Redesigning a minibinder against a TfoX N-terminal domain

Target, a TfoX N-terminal domain-containing protein from Pseudomonadota: MAVSREFLDHVQDALTSLGAVRVRRMFGGAGLYWQDVFFAILSEETLYFRVDEKTEPDYIAAGCDPFIYQQRGKTVKLPYYAVPEALFDEPESMEAWARDAIAAALRVKKKES
Starting binder, a 70-residue minibinder: QEEEEEFDFSSISERIDWVRFGLIRVLKTRDERYIREAISVIKKWLKSDKVSPAIRKILKRILKKAEKLL

Predicted complex (target, then binder):
């Protein structure tokens, strides 16, 4: 299923405080970028944020699921977690979690050098 | 602003994230539209001189899996 325009607009509205968020559509999903930093994925009407070892525990504590495929003896996991649904009603928290995802993506990029 | 672009592989983590996302979508949906999109995109990437040998190997593996699902 492709990402609906309605859901994409909903997410972009929730992230307005970040300024311009660029969108790339592929494989029926979408990737979100802040100043060329890939920090979020939209898939199946769900928003996922990039994590690293510093931020992942917050998602686990909140009971959020990772973006993962586990079937037929195959496991493929991305370092992305579904955001707590309550964030859509809490703009300051949504901004904080989004900035933490951006920071996680930047930390990972730095380790690659 | 939404557009399809050739990937600029500015970071290894970004490339790996997109490759794994595509793999999950192909495996989960088995939707011919997404399988054909994945094949098209992967073939375009494989023509690029900027794809590292490690990423090229991963892309070839995913391409093979996607083609088997058609």

The structures and outcomes below all come from model predictions; nothing here was measured at the bench. The site on the target is a greasy surface ringed by charge. M26, F27, F38, I41, F67, V76 and L78 supply the hydrophobic part, R22, R24, R50, K74 and K109 are basic, and E44 and E112 are acidic. The binder lays its second helix across the middle of this surface, with its first and third helices to either side. Each design below was compared with the template, meaning the best design up to that point.

The first design carried E3L + V41L and is predicted to be beneficial, so it became the template. Binder residue 3, at the edge of the first helix, had only marginal contact with the target's V23 and R24, and the leucine made no steady contact at all. On the third helix, V41 had touched the target's M26; L41 touched both M26 and F27. The longer hydrophobic side chain probably covers more of that greasy patch, although the two mutations were not tested apart.

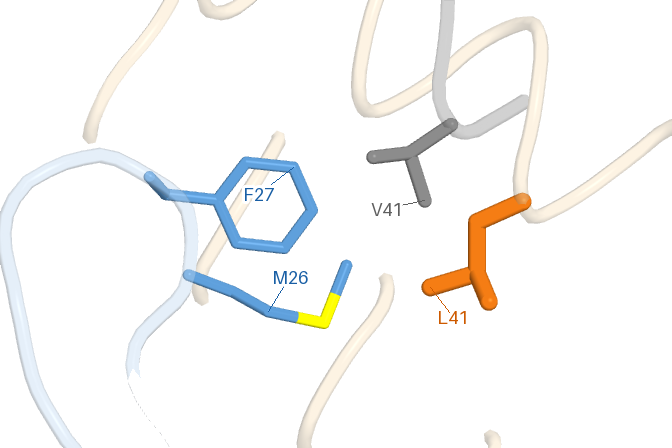
Close-up of V41L, with the old side chain in gray, the new one in orange and the target's M26 and F27 in blue. These views use one predicted model apiece and draw its polar contacts as dashes; the text counts only contacts that most of the models share.

The next design, E14V + D17S, is predicted to be strongly deleterious, and the template stayed. Both positions are on the binder's second helix. E14 had hydrogen-bonded to the target's Y33 and rested against Y33 and F38, while D17 had formed a salt bridge with R50 and a hydrogen bond with Y80. The model could not place the altered binder reliably, so no replacement contacts can be described. Serine carries no charge to pair with R50, which may be part of the loss.

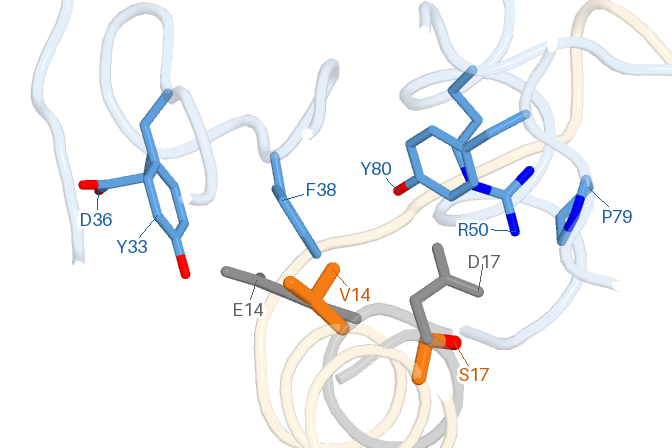
Close-up of D17S and E14V, with the variant laid onto the earlier design's pose, near the target's Y33, D36, F38, R50, P79 and Y80.

W18I + R20L came next and is predicted to be neutral; the template was kept. W18, in the middle of the second helix, had lain against the target's R24, M26, F27, G31 and F38 and hydrogen-bonded to Y33. I18 kept M26, F27 and F38 but gave up the rest. R20 had touched L78, and L20 still did. The smaller side chain at 18 stayed on the hydrophobic residues, which may be why losing the tryptophan cost so little.

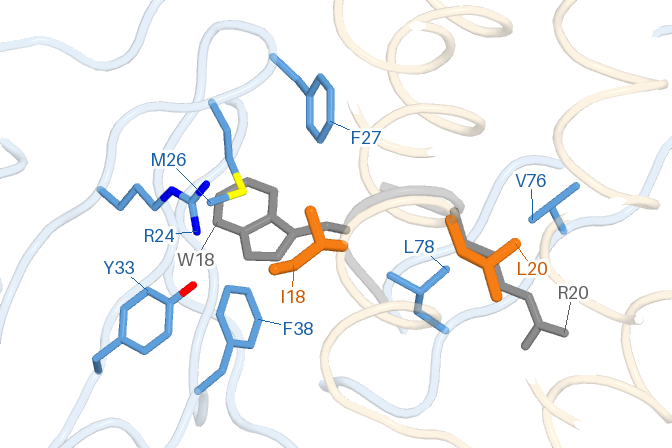
Close-up of W18I and R20L, with the target's R24, M26, F27, Y33, F38, V76 and L78.

With E14D + E37R the modelled interface deteriorates severely, and the design was not carried forward. E14 had its hydrogen bond to the target's Y33 and its contact with F38. E37, on the third helix, had touched M26 and F27 and hydrogen-bonded to the backbone of F27. No dependable placement was obtained for D14 or R37. Aspartate keeps the charge of glutamate but is shorter, so reach may matter at 14; the charge reversal at 37 is an equally open suspect.

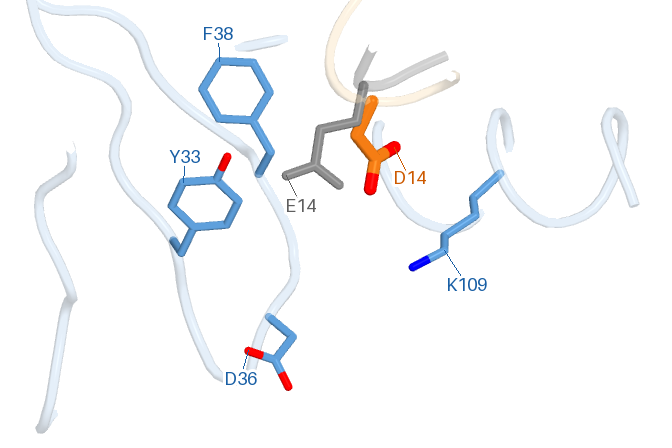
Close-up of E14D, with the target's Y33, D36, F38 and K109.

A four-mutation design, S11Y + E14F + F21L + Y34S, is predicted to be far worse than the template, which remained in place. S11 had touched the target's K109, and E14 had engaged Y33 and F38. F21 had sat among F27, G29, I41, S43 and F67, and Y34 on the third helix had lain against F27 and G28. The model gave no trustworthy position for any of the replacements. F21L and Y34S each remove an aromatic ring from beside F27, a likely weakness, but four simultaneous changes cannot be ranked against one another.

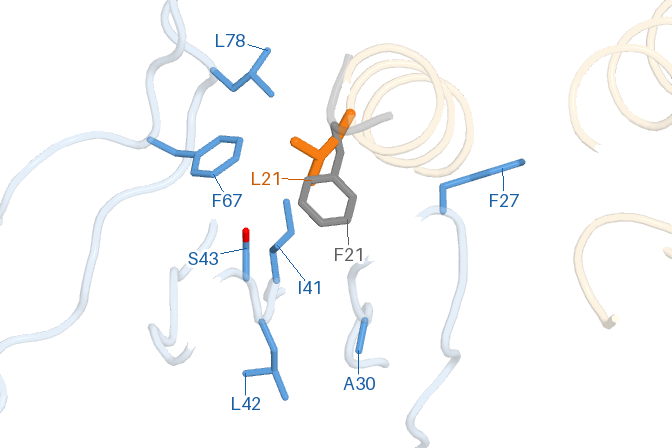
Close-up of F21L, with the target's F27, A30, I41, L42, S43, F67 and L78.

For W18M + R25Y, predicted affinity is much lower, and the template did not change. W18 had its broad contact with the target's R24, M26, F27, G31 and F38, plus the hydrogen bond to Y33. R25, further along the same helix, had formed a salt bridge with E44 and hydrogen-bonded to the backbone of F27. The new binding pose was too uncertain to interpret. Tyrosine has no positive charge to offer E44, which probably hurt, though methionine's share is unknown.

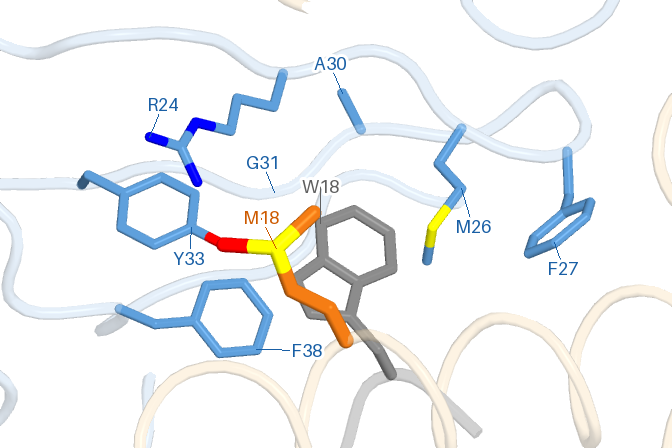
Close-up of W18M, with the target's R24, M26, F27, A30, G31, Y33 and F38.

S13H + R30E is predicted to be deleterious, so the template stood. At the start of the second helix, the backbone of S13 had hydrogen-bonded to the target's E112. H13 kept that bond, added another to E112 and touched V108. R30, in a loop, had sat near the like-charged R72, and E30 turned this into a salt bridge. Elsewhere, E37 lost its contact with M26. On paper the new contacts look favorable, and they do not explain the poorer result.

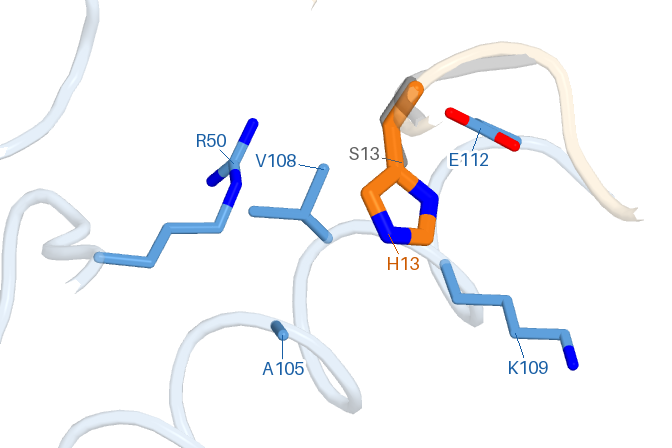
Close-up of S13H, with the target's R50, A105, V108, K109 and E112.

S10L + K65I is predicted to be beneficial and became the new template. S10, in the loop before the second helix, had no steady contact with the target, whereas L10 rested on Y33. Position 65, on the fourth helix, made no steady contact before or after. Around them, the binder's E6 gained a salt bridge with R24 and F9 gained contact with D36, while E14 let go of Y33. Leucine offers a hydrophobic surface to the ring of Y33, a reasonable source of the gain, but K65I was never separated from it.

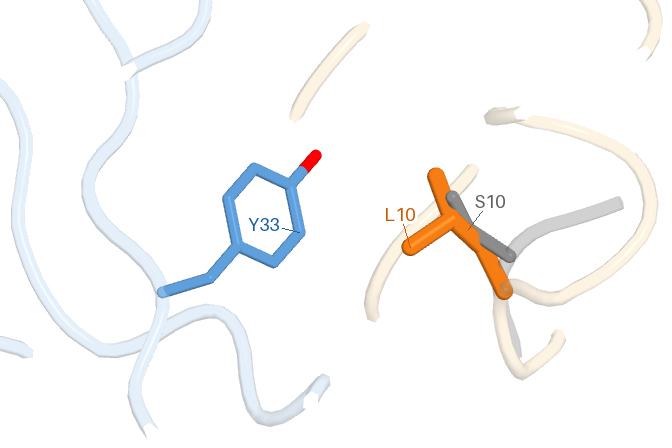
Close-up of S10L, with the target's Y33.

I24V + A38L is also predicted to be beneficial and was carried forward. On the second helix, I24 had touched the target's F67, I68, Y69, V76 and L78; the smaller V24 kept F67, Y69 and V76. On the third helix, A38 had touched F27, and L38 did the same. The larger hydrophobic side chain at 38 may cover F27 better, but the contacts alone do not show which mutation helped.

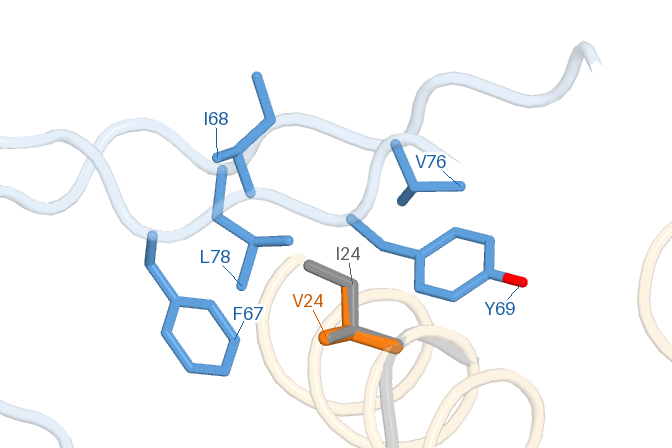
Close-up of I24V, with the target's F67, I68, Y69, V76 and L78.

The design with E6D + G22D + R25L + E37L is predicted to be strongly deleterious, leaving the template as it was. E6 had paired with the target's R24, G22 had only grazed F27, R25 had held E44 and the backbone of F27, and E37 had hydrogen-bonded to the F27 backbone while touching M26. The variant's pose could not be settled, so its contacts are unknown. Leucine at 25 leaves E44 without its charged partner, a plausible contributor among four.

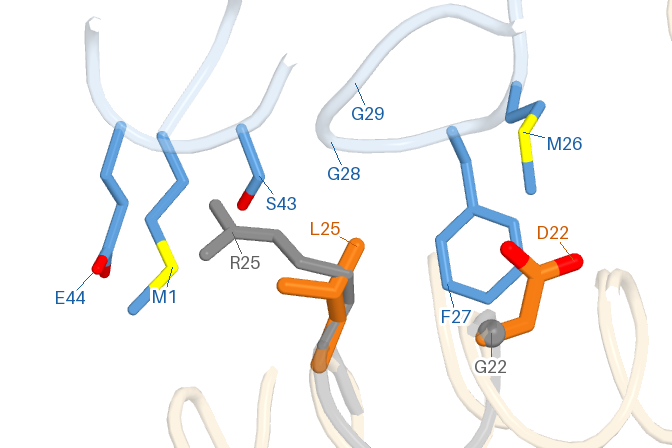
Close-up of R25L and G22D, with the target's M1, M26, F27, G28, G29, S43 and E44.

E6R + E14P + E37D + L38R is likewise predicted to be far worse, and the template held. In the template E6 formed a salt bridge with the target's R24, and E14 now paired with K109, hydrogen-bonded to the backbone of F38 and touched F38. E37 engaged M26 and F27, and L38 lay on F27. None of the four new side chains could be placed with any assurance. E6R sets a positive charge where R24 had a negative partner, which probably disfavors binding, but the blame cannot be divided.

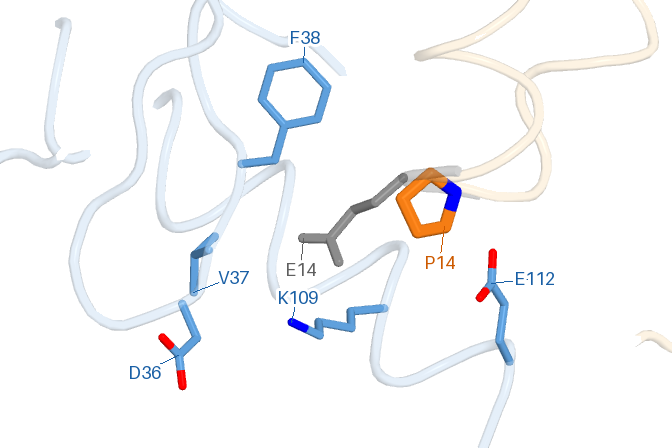
Close-up of E14P, with the variant laid onto the earlier design's pose, near the target's D36, V37, F38, K109 and E112.

With F21I + R25K the modelled interface deteriorates severely, and the template was retained. Here the new contacts could be seen. F21 had touched the target's F27, G29, I41 and F67, while I21 kept only I41. R25 had bridged to E44 and hydrogen-bonded to the F27 backbone; K25 still touched F27 but lost E44 and hydrogen-bonded to the backbone of M1 instead. Isoleucine is smaller than phenylalanine and has no ring, so it probably fills this greasy site less well. The lost salt bridge may matter too.

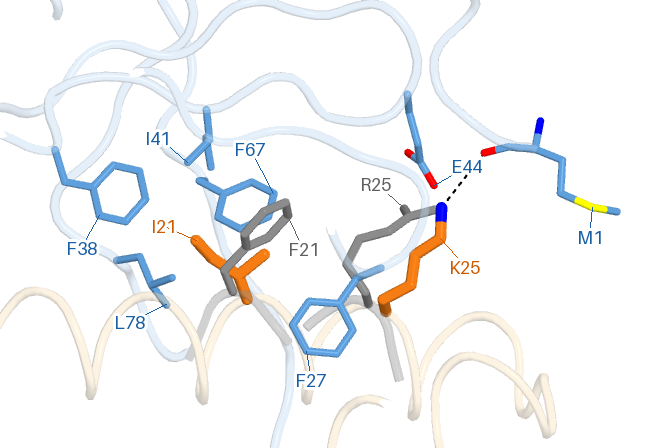
Close-up of F21I and R25K, with the target's M1, F27, F38, I41, E44, F67 and L78.

F21R + L38Y is predicted to be strongly deleterious, and it replaced nothing. F21 had lain against F27, G29, I41 and F67 of the target, and L38 against F27. The model settled on no reliable arrangement for either new side chain. A charged arginine is poorly suited to such hydrophobic surroundings, which likely counts against it, though L38Y changed at the same time.

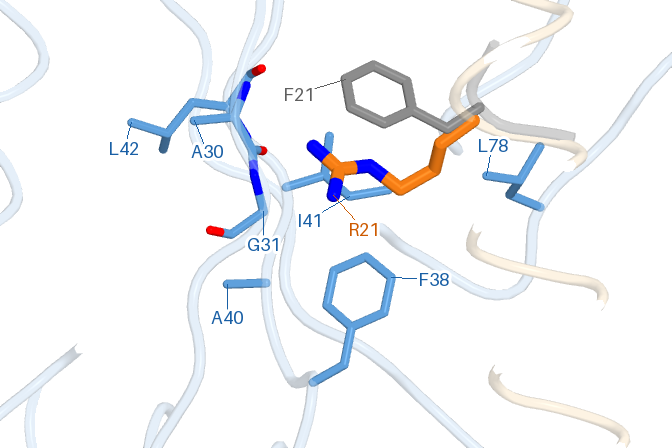
Close-up of F21R, with the variant laid onto the earlier design's pose, near the target's A30, G31, F38, A40, I41, L42 and L78.

E14A + W18I + L23Y + E37T is predicted to be beneficial and became the template. A14 kept contact with the target's F38 but gave up the salt bridge with K109 and the hydrogen bond to the F38 backbone. I18 kept M26 and F38 and dropped R24, F27, G31 and Y33. Y23 stayed on V76, as L23 had, and T37 touched F27 without the earlier hydrogen bond or M26. Elsewhere, E6 gained a hydrogen bond to Y33 and F21 reached M26, while F9 lost Y33 and D36. The contacts do not clearly account for the improvement, and no single mutation can claim it.

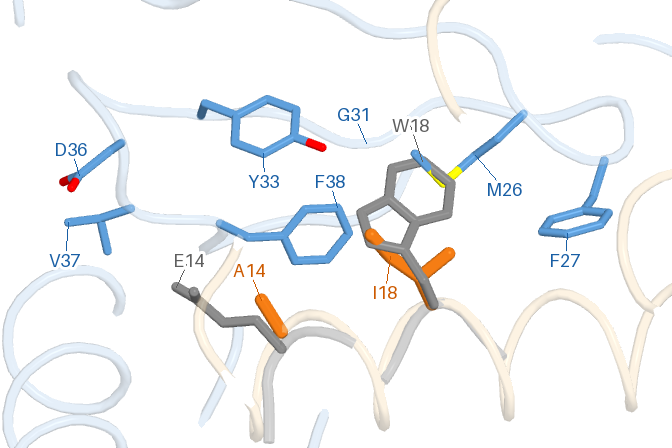
Close-up of W18I and E14A, with the target's M26, F27, G31, Y33, D36, V37 and F38.

For E2Q + R20H + F21V + V24M, predicted affinity is lower, and the template was kept. Q2 exchanged a salt bridge with the target's R24 for a hydrogen bond. H20 kept L78 and added a hydrogen bond to Y69. V21 held only I41, where F21 had also touched M26, F27, S43 and F67. M24 kept F67 and Y69 but lost V76. The small valine probably leaves much of the hydrophobic site uncovered, though the other three changes may contribute.

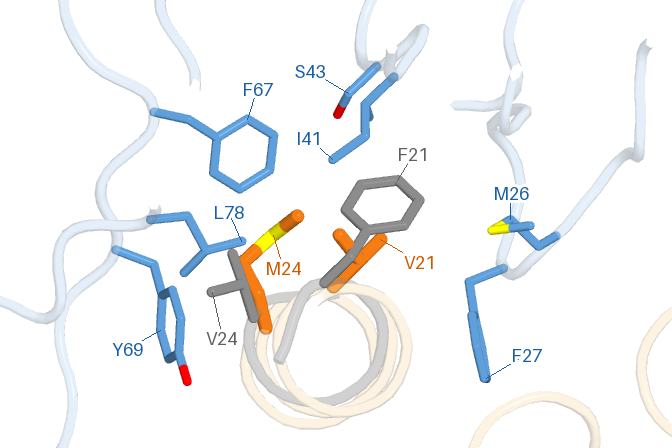
Close-up of F21V and V24M, with the target's M26, F27, I41, S43, F67, Y69 and L78.

S13V + I65N is predicted to be neutral, so the template was not replaced. The backbone of S13 had hydrogen-bonded to the target's E112; V13 lost that bond but touched V108 and E112. On the fourth helix, I65 had come to rest on K74, and N65 made only marginal contact there. The hydrophobic contact gained at 13 may offset the lost hydrogen bond.

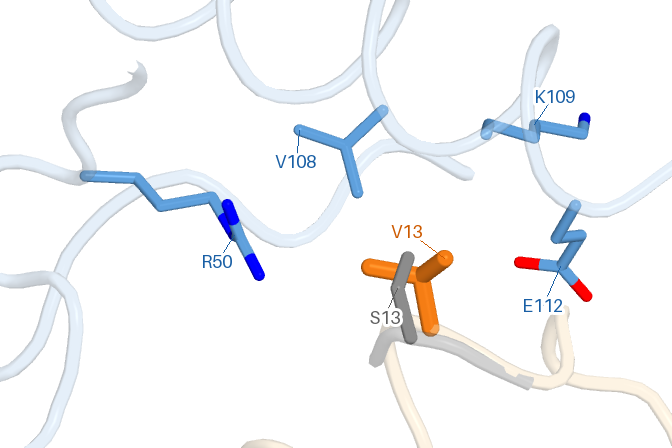
Close-up of S13V, with the target's R50, V108, K109 and E112.

The best design overall was therefore the one made with E14A + W18I + L23Y + E37T, which also carries E3L, V41L, S10L, K65I, I24V and A38L. It is predicted to bind far better than the starting design, and its interface is modelled with confidence. Whether it binds in reality is unknown.

Final binder: QELEEEFDFLSISARIDIVRFGYVRVLKTRDERYIRTLISLIKKWLKSDKVSPAIRKILKRILKIAEKLL

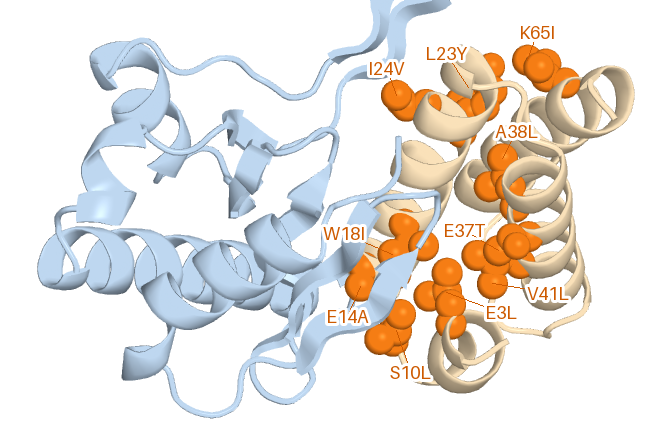
The whole final complex, with the target in pale blue, the binder in pale orange and the side chains that differ from the start shown as orange spheres.

What the predictions favor for this target is a hydrophobic center held in place by a few well-matched charges. Position 21 carries much of that center, against the target's M26, F27, I41, S43 and F67. Phenylalanine is the side chain to keep, since every design that replaced it, with leucine, isoleucine, valine or arginine, fell behind, though always alongside other mutations. Around it, leucine at 38 and 41 suits F27, valine at 24 suits F67, Y69 and V76, and leucine at 10 suits Y33. Each arrived in a beneficial pair, so its own share is unproven. At 18, isoleucine appeared in both a neutral and a beneficial design, so tryptophan does not seem essential.

The charges deserve equal care. Arginine at 25 pairs with the target's E44 and hydrogen-bonds to the F27 backbone, and designs with tyrosine, leucine or even lysine there all did much worse. Aspartate at 17 pairs with R50, and glutamates at 2 and 6 answer the basic R22 and R24. Designs altering these acids also lost ground, again only in combinations.

Position 14 favors caution: valine, aspartate, phenylalanine and proline all appeared in strongly deleterious designs, while small alanine appeared in a beneficial one. Position 37 is similar, with threonine in that same beneficial design and arginine, leucine and aspartate in poor ones. Position 13 seems tolerant of valine. Above all, avoid shrinking or charging residue 21 and removing the partners of E44 and R50, and do not assume that an added contact means a better binder: S13H + R30E gained several and was still predicted to be worse.